Client: My target is a bacterial cAMP-binding protein, annotated as catabolite gene activator and regulatory subunit of cAMP-dependent protein kinase, or possibly one domain of it.

Target sequence: MPLSKGDIVLVPFPFSDLSQTKLRPAVILWVDSQGQDVTVCFISSRNIDQISPEEVALIPEDPEFSETGLKVASKIRVTKIVTIDRKLLQRRLG

Starting 87-residue minibinder: MSEEDKKIMREYAEKIKKEFEKGRREGDLDGGIDIVIEIANELEEKVDLPPEIQLAIFVLKVLPSNSKTFRAIRAAIVRRIIKLLSQ

Predicted complex (target, then binder):
């Protein structure tokens, strides 16, 4: 699967308890050109009316929203950054 | 925070808004955001900003450019910075 910064992908998370792992949307920050690593930042569409200082709202009213591939109001959780093997990434959403 | 600091913050909110909207009108939103970053850096030298604003500026500076998705995310951050500076 070709990967570029700005792609929105589904990431299985958390890894600490595989019985609790769910696919979560994330935006690609970096693709390591020398290896298998990809750094992502998690996105959530839950609790969108509760935006913490470390979260950035993306709402359909923003003129640029349609370029994201997101369907609903979302928040970018800027401190929720992980680096994972690109083989773990699933379906690109945009 | 002093009344002078708040005045400077509101003046910078207007400067940022102007450049951001200019970038949008000219079809160069990434360029406009780069100018916003320059203005935000200048503001940080003049005012000890509240932590929420410092974080927003930091995130704006470290996110990638030249991506439709990150253009949208960075634009949302600029709008948040304008709102926070205007309060």
């Amino acid at each position: 699967m070709p990967l570029s910064k700005g792609d929105i992908v589904l990431v299985p998370f958390p890894f600490s308890d595989l019985s609790q792992t769910k696919l979560r949307p994330a935006v690609i920050l970096w693709v390591d050109s020398q290896g298998q690593d990809v750094t992502v930042c998690f996105i959530s569409s839950r609790n969108i009316d509760q935006i913490s200082p470390e979260e950035v709202a993306l709402i359909p009213e923003d003129p640029e929203f349609s370029e994201t591939g997101l369907k609903v109001a979302s928040k970018i959780r800027v401190t929720k950054i992980v680096t994972i093997d690109r083989k773990l990434l699933q379906r690109r959403l945009g | 925070m002093s009344e002078e600091d708040k005045k400077i913050m509101r003046e910078y909110a207007e400067k940022i808004k102007k450049e951001f909207e200019k970038g949008r009108r000219e079809g160069d939103l990434d360029g406009g955001i780069d100018i916003v970053i320059e203005i935000a850096n200048e503001l940080e030298e003049k005012v000890d900003l509240p932590p929420e604003i410092q974080l927003a500026i930091f995130v704006l500076k470290v996110l990638p450019s030249n991506s439709k998705t990150f253009r949208a995310i960075r634009a949302a951050i600029v709008r948040r910075i304008i709102k926070l500076l205007s309060q």

How does the binder sit?

Consultant: Nothing here is measured; structures and binding effects alike are computed predictions. The binder's fourth helix lays F70, I73 and I77 on a largely hydrophobic target surface, while R71 and R79 pair with acidic residues and R80 hydrogen-bonds to backbone. Its third helix meets target P53, E54 and V78. Each step is compared with the best design so far, the incumbent.

Client: What would you expect from R24Y, A72G and A76M? R24 forms a salt bridge with target E64, A72 touches E64, and A76 grazes target L58.

Consultant: Probably weaker binding, with no reliable placement. A lost charge pair, a glycine-loosened helix or a crowding methionine could each contribute.

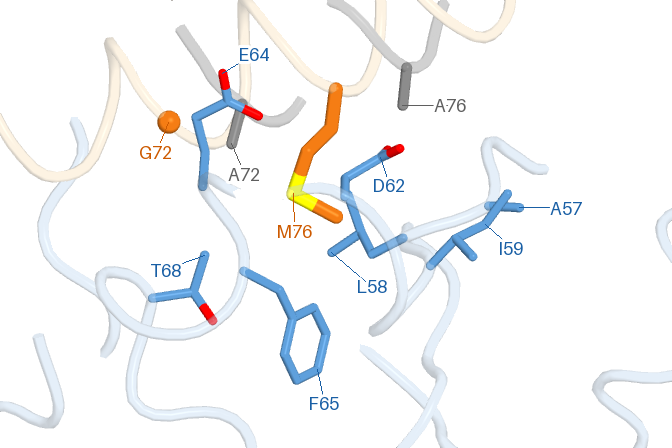
A76M and A72G near target L58, D62 and E64, with old side chains gray, new ones orange and target residues blue. These views use one predicted model apiece and draw its polar contacts as dashes; the text goes by what most predictions agree on, which may be fewer bonds.

Client: What happens to affinity with K68R, T69N and R79D? K68 touches target E67, T69 hydrogen-bonds to target G6, and R79 pairs with target D62 and E64.

Consultant: Predicted affinity falls, and the pose is uncertain. Aspartate may repel the acids that arginine attracts, though its effect isn't isolated.

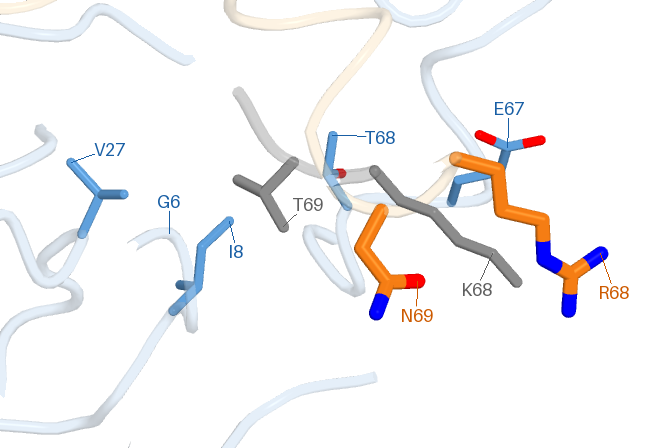
T69N and K68R near target G6, I8 and E67.

Client: Before I order L55R, R79Q and R80Y, do they hurt? L55 touches target E54, R79 has its two acidic partners, and R80 bonds to the backbone of target S52 and E55.

Consultant: Yes, modelled binding suffers, and no dependable pose emerges. Removing both arginines plausibly costs the fourth helix its polar anchors.

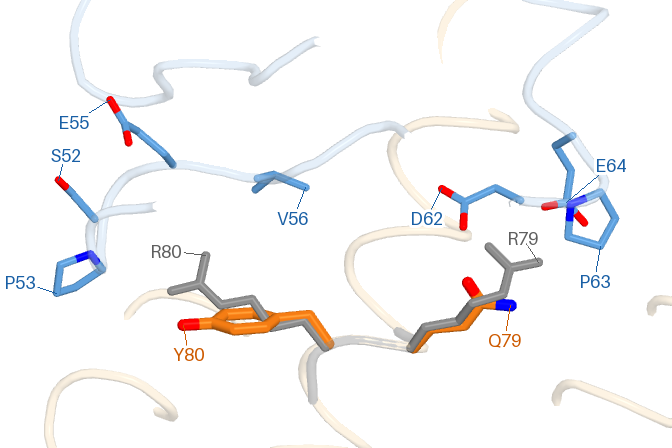
R80Y and R79Q, laid onto the earlier pose, near target S52, E55, D62 and E64.

Client: What should L55K and V59M do? These third-helix positions rest against target E54 and V78, respectively.

Consultant: They are predicted to strengthen binding, and both carry forward. K55 forms a salt bridge with target E54, and M59 spans target E54, V56 and V78. Matching charge and longer reach may outweigh losses elsewhere, including the bridge from R71 to target E67.

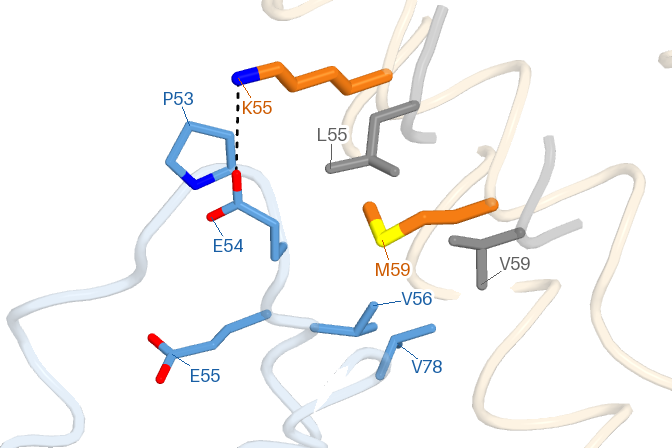
V59M and L55K near target E54, V56 and V78.

Client: How does affinity respond to S67A, A72I and I73F? Loop residue S67 touches target K5, A72 meets target E64, and I73 sits against target V56, L58 and I76.

Consultant: Computed affinity falls sharply, leaving no trustworthy pose. Two enlarged neighbors may overfill a closely fitting helix face.

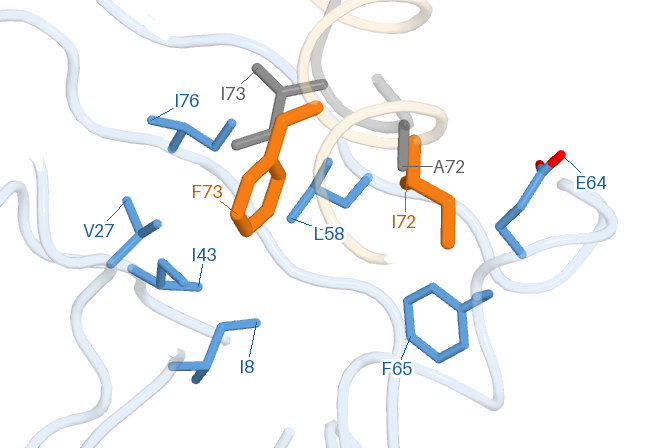
I73F and A72I near target L58, E64 and I76.

Client: Would F70A hurt? That ring covers target G6, V27, I28 and L29.

Consultant: No, it is predicted to help, and it joins the incumbent. A70 only grazes target G6. Binder M59 trades target E54 and V56 for L29, binder E52 regains target P53, and K55 swaps its salt bridge for contact with target T79. The contacts don't clearly explain the gain; perhaps the ring hinders seating.

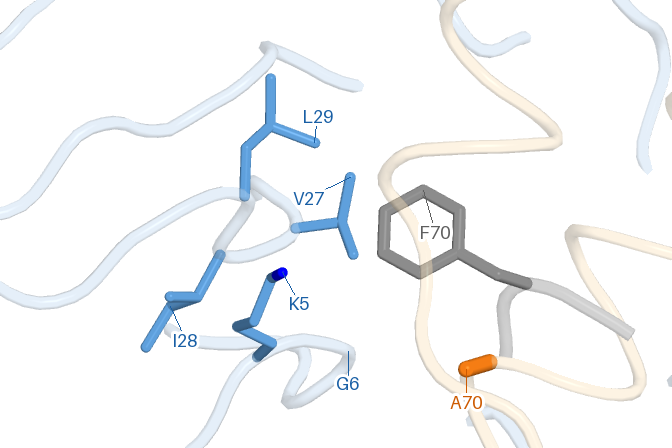
F70A near target G6, V27, I28 and L29.

Client: What do you expect of A72K, A75Y and R80L? A72 touches target E64, A75 grazes it, and R80 bonds to target S52 and E55.

Consultant: Probably much weaker binding. The binder shifts, putting K72 on target V56 and L80 on target E54, V78 and T79, while Y75 finds no lasting partner. Added bulk and lost hydrogen bonds may dislodge it.

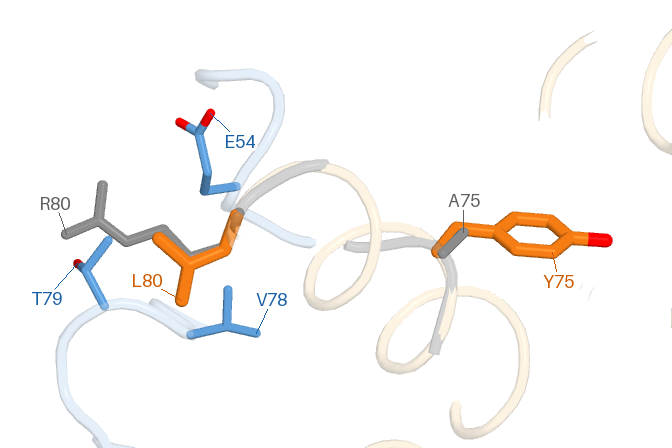
R80L and A75Y, with the old binder laid onto the new pose, near target E54, V78 and T79.

Client: What happens with L63F and L84F? Loop residue L63 skims target G6 and V27 through L29, and L84 skims target P53.

Consultant: Predicted affinity drops steeply, without a convincing pose. Light contact may not mean there is room for a rigid ring.

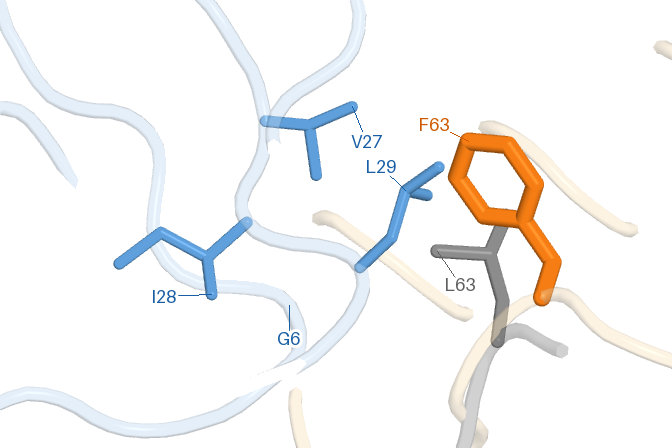
L63F near target G6, V27, I28 and L29.

Client: Is there harm in ordering D34E, I73V and R80K? D34 has no regular partner, I73 contacts target I8, V27, L58 and I76, and R80 bonds to target S52 and E55.

Consultant: No, modelled binding improves, and all three stay. K80 keeps both backbone bonds and adds target P53, V73 rests on target I76, and E34 remains uninvolved. Binder A70, A75 and L84 gain contact, suggesting that the fourth helix settles closer, though no single substitution can take credit.

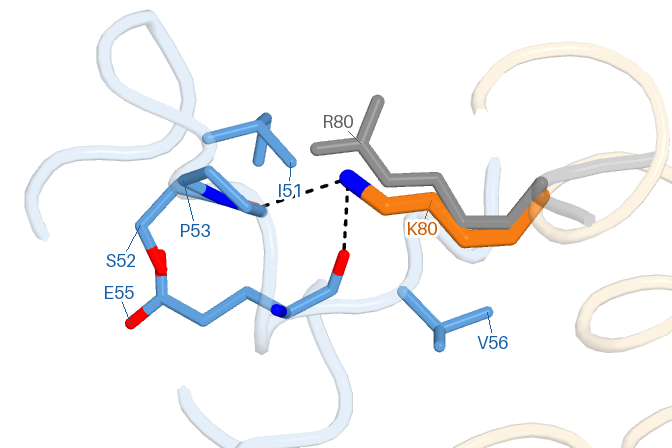
R80K near target S52, P53, E55 and V56.

Client: What would P64W, K68E and A72K do? Loop residue P64 lies against target K5 and G6, K68 against target E67, and A72 against target E64.

Consultant: I expect far weaker binding. In an altered pose, W64 loses steady contact, the E68 backbone bonds to target E64, and K72 meets target V56. Both A72K variants move, hinting that lysine fits poorly despite the nearby acids.

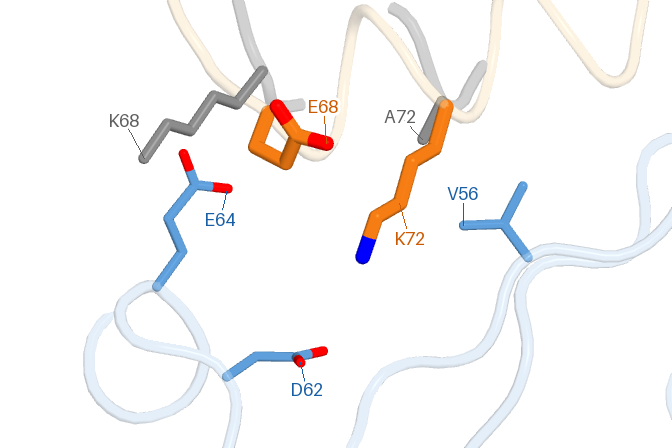
A72K and K68E, with the old binder laid onto the new pose, near target V56, D62 and E64.

Client: Where does affinity go with E52F, K55N and K68H? E52 touches target P53, K55 again pairs with target E54 in this incumbent, and K68 touches target E67.

Consultant: Down, in the prediction. F52 covers target P53 and E54, N55 meets target V78, and H68 keeps its partner. Losing two positive charges beside target acids may outweigh the extra packing.

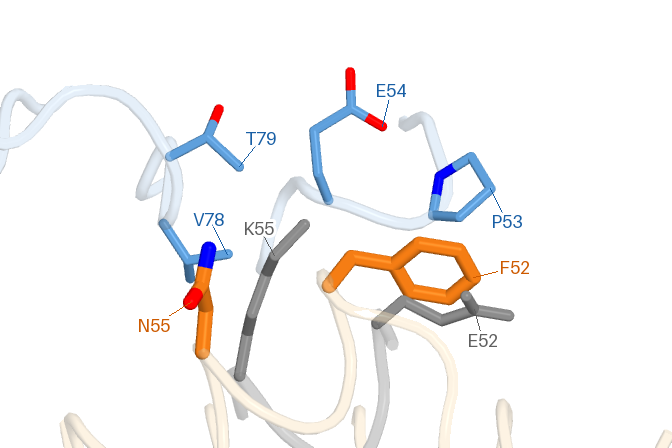
E52F and K55N near target P53, E54 and V78.

Client: Do K55E, K68R and V73I hurt? K55 contacts target E54 and T79, K68 target E67, and V73 target I76.

Consultant: Yes, predicted binding suffers badly. E55 keeps target T79 but loses the salt bridge, R68 keeps its partner, and I73 adds target I8, V27 and L58. Repulsion from target E54 is plausible, and isoleucine may prop the helix away, since binder A70 and A75 lose contact.

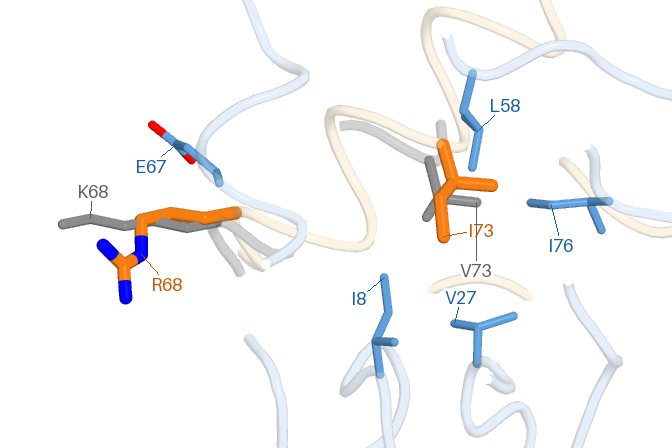
V73I and K68R near target I8, V27, L58, E67 and I76.

Client: What is your expectation for K55L, M59A and K80Y? K55 pairs with target E54, M59 lies on target L29, C41 and V78, and K80 bonds to target S52 and E55.

Consultant: Probably a large loss of binding. L55 touches target V78 and T79, A59 scarcely reaches target L29, and Y80 bonds to the backbone of target P53 instead. Giving up methionine's packing and both lysines' polar contacts likely adds up.

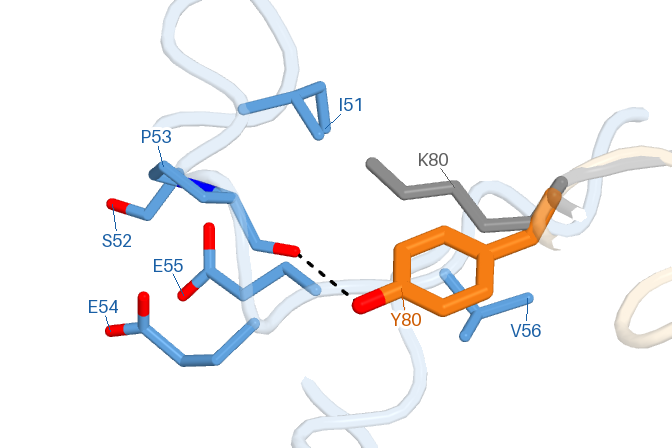
K80Y near target S52, P53, E55 and V56.

Client: What happens to affinity with E52Q, R79Q and K80L? E52 touches target P53, R79 bridges target D62 and E64, and K80 holds those backbone bonds.

Consultant: Computed affinity falls. Q52 and Q79 merely brush the target, while L80 lies on target E54, V56 and V78. The likely trouble is that glutamine lacks charge and leucine's side chain cannot donate hydrogen bonds.

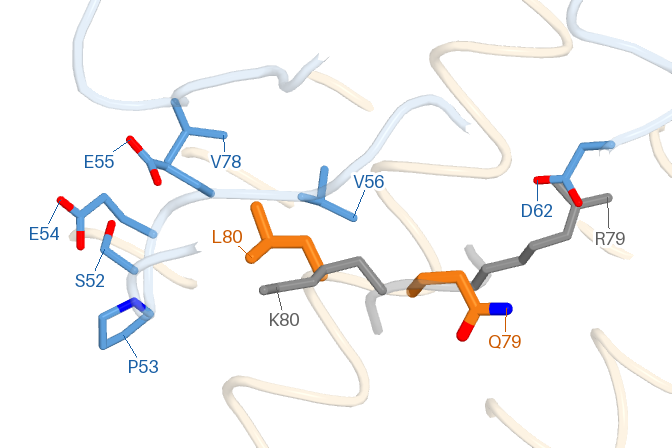
K80L and R79Q near target S52, E55, V56 and D62.

Client: Before I order E52H, A56I and F58N, do they cost binding? E52 touches target P53; the other two, also in the third helix, lack consistent contacts.

Consultant: No, they are predicted to help, and all enter the incumbent. H52 spans target P53 and E54, I56 reaches target V78, and N58 has no steady partner. New hydrophobic packing and one less acid near target E54 may both contribute.

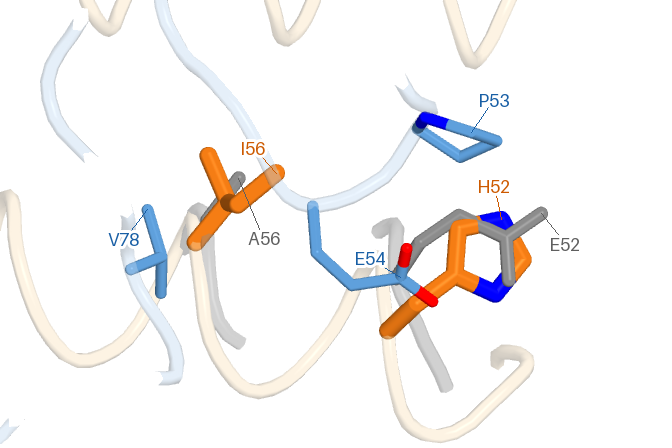
E52H and A56I near target P53, E54 and V78.

Client: What would you expect from H52L, I56H and A72L? H52 covers target P53 and E54, I56 target V78, and A72 target E64.

Consultant: Probably weaker binding. L52 keeps both partners, H56 adds a bond to the backbone of target P53, and L72 spreads over target D62, E64, F65 and T68. Yet binder L29 and A75 lose target E64, and R71 loses a restored bridge to target E67, so L72 may wedge its neighbors away.

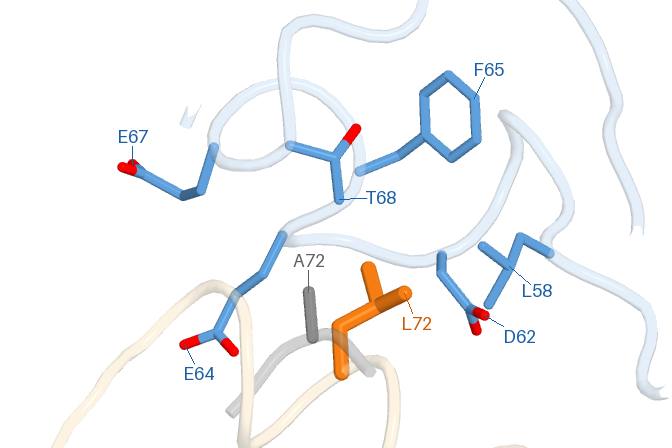
A72L near target D62, E64, F65 and T68.

Client: How does affinity change with I56L, V73M and I77N? I56 touches target V78, V73 now only grazes target I8, V27 and I76, and I77 rests on target V56.

Consultant: Modelled affinity falls sharply. L56 keeps its partner and M73 reaches widely across the hydrophobic patch, but N77 hardly meets target V56, and binder V62 loses its backbone bond to target K5. A polar group facing valine, or excess bulk at 73, could be responsible.

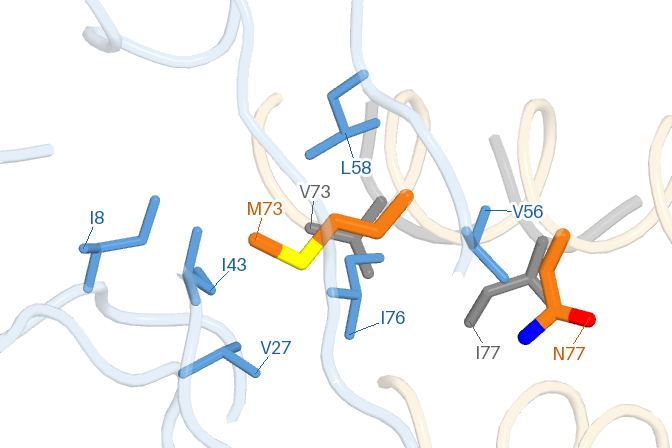
V73M and I77N near target I8, V27, V56, L58 and I76.

Client: Which design comes out best overall?

Consultant: The one carrying D34E, E52H, L55K, A56I, F58N, V59M, F70A, I73V and R80K. It is predicted to bind far better than the start, with a confidently modelled interface.

Final sequence: MSEEDKKIMREYAEKIKKEFEKGRREGDLDGGIEIVIEIANELEEKVDLPPHIQKIINMLKVLPSNSKTARAVRAAIVRKIIKLLSQ

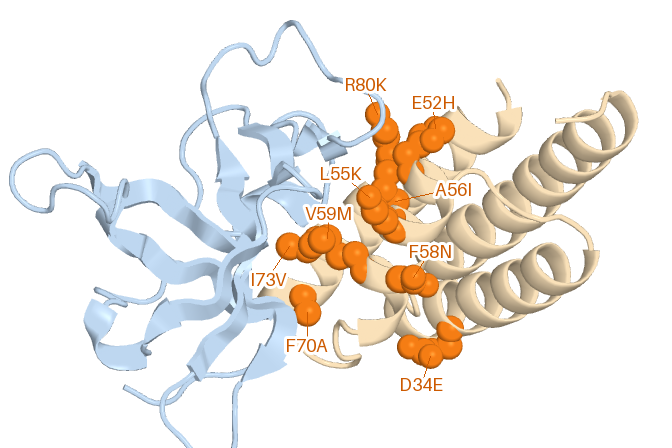
The final complex, with the target pale blue, the binder pale orange and side chains that differ from the start as orange spheres.

Client: So what does this target want from a binder?

Consultant: The predictions favor positive charge facing its acids: binder R24 and R79 at target E64, R79 also at target D62, and K68 and R71 at target E67. Lysine suits position 80, donating hydrogen bonds to the backbone of target S52 and E55, and position 55, although its salt bridge comes and goes.

They also favor hydrophobic I56 and M59 around target V78, I77 on target V56, and H52 over target P53 and E54, with small side chains at binder positions 70, 72 and 73.

They disfavor bulk at 72 and 73, phenylalanines at 63 and 84 together, an acid at 55, and loss of positive charge at 79 or 80. Only F70A appears alone, so the other preferences are inferred from grouped substitutions and contacts. Extra contact at one position seems worth little when it unseats the neighbors.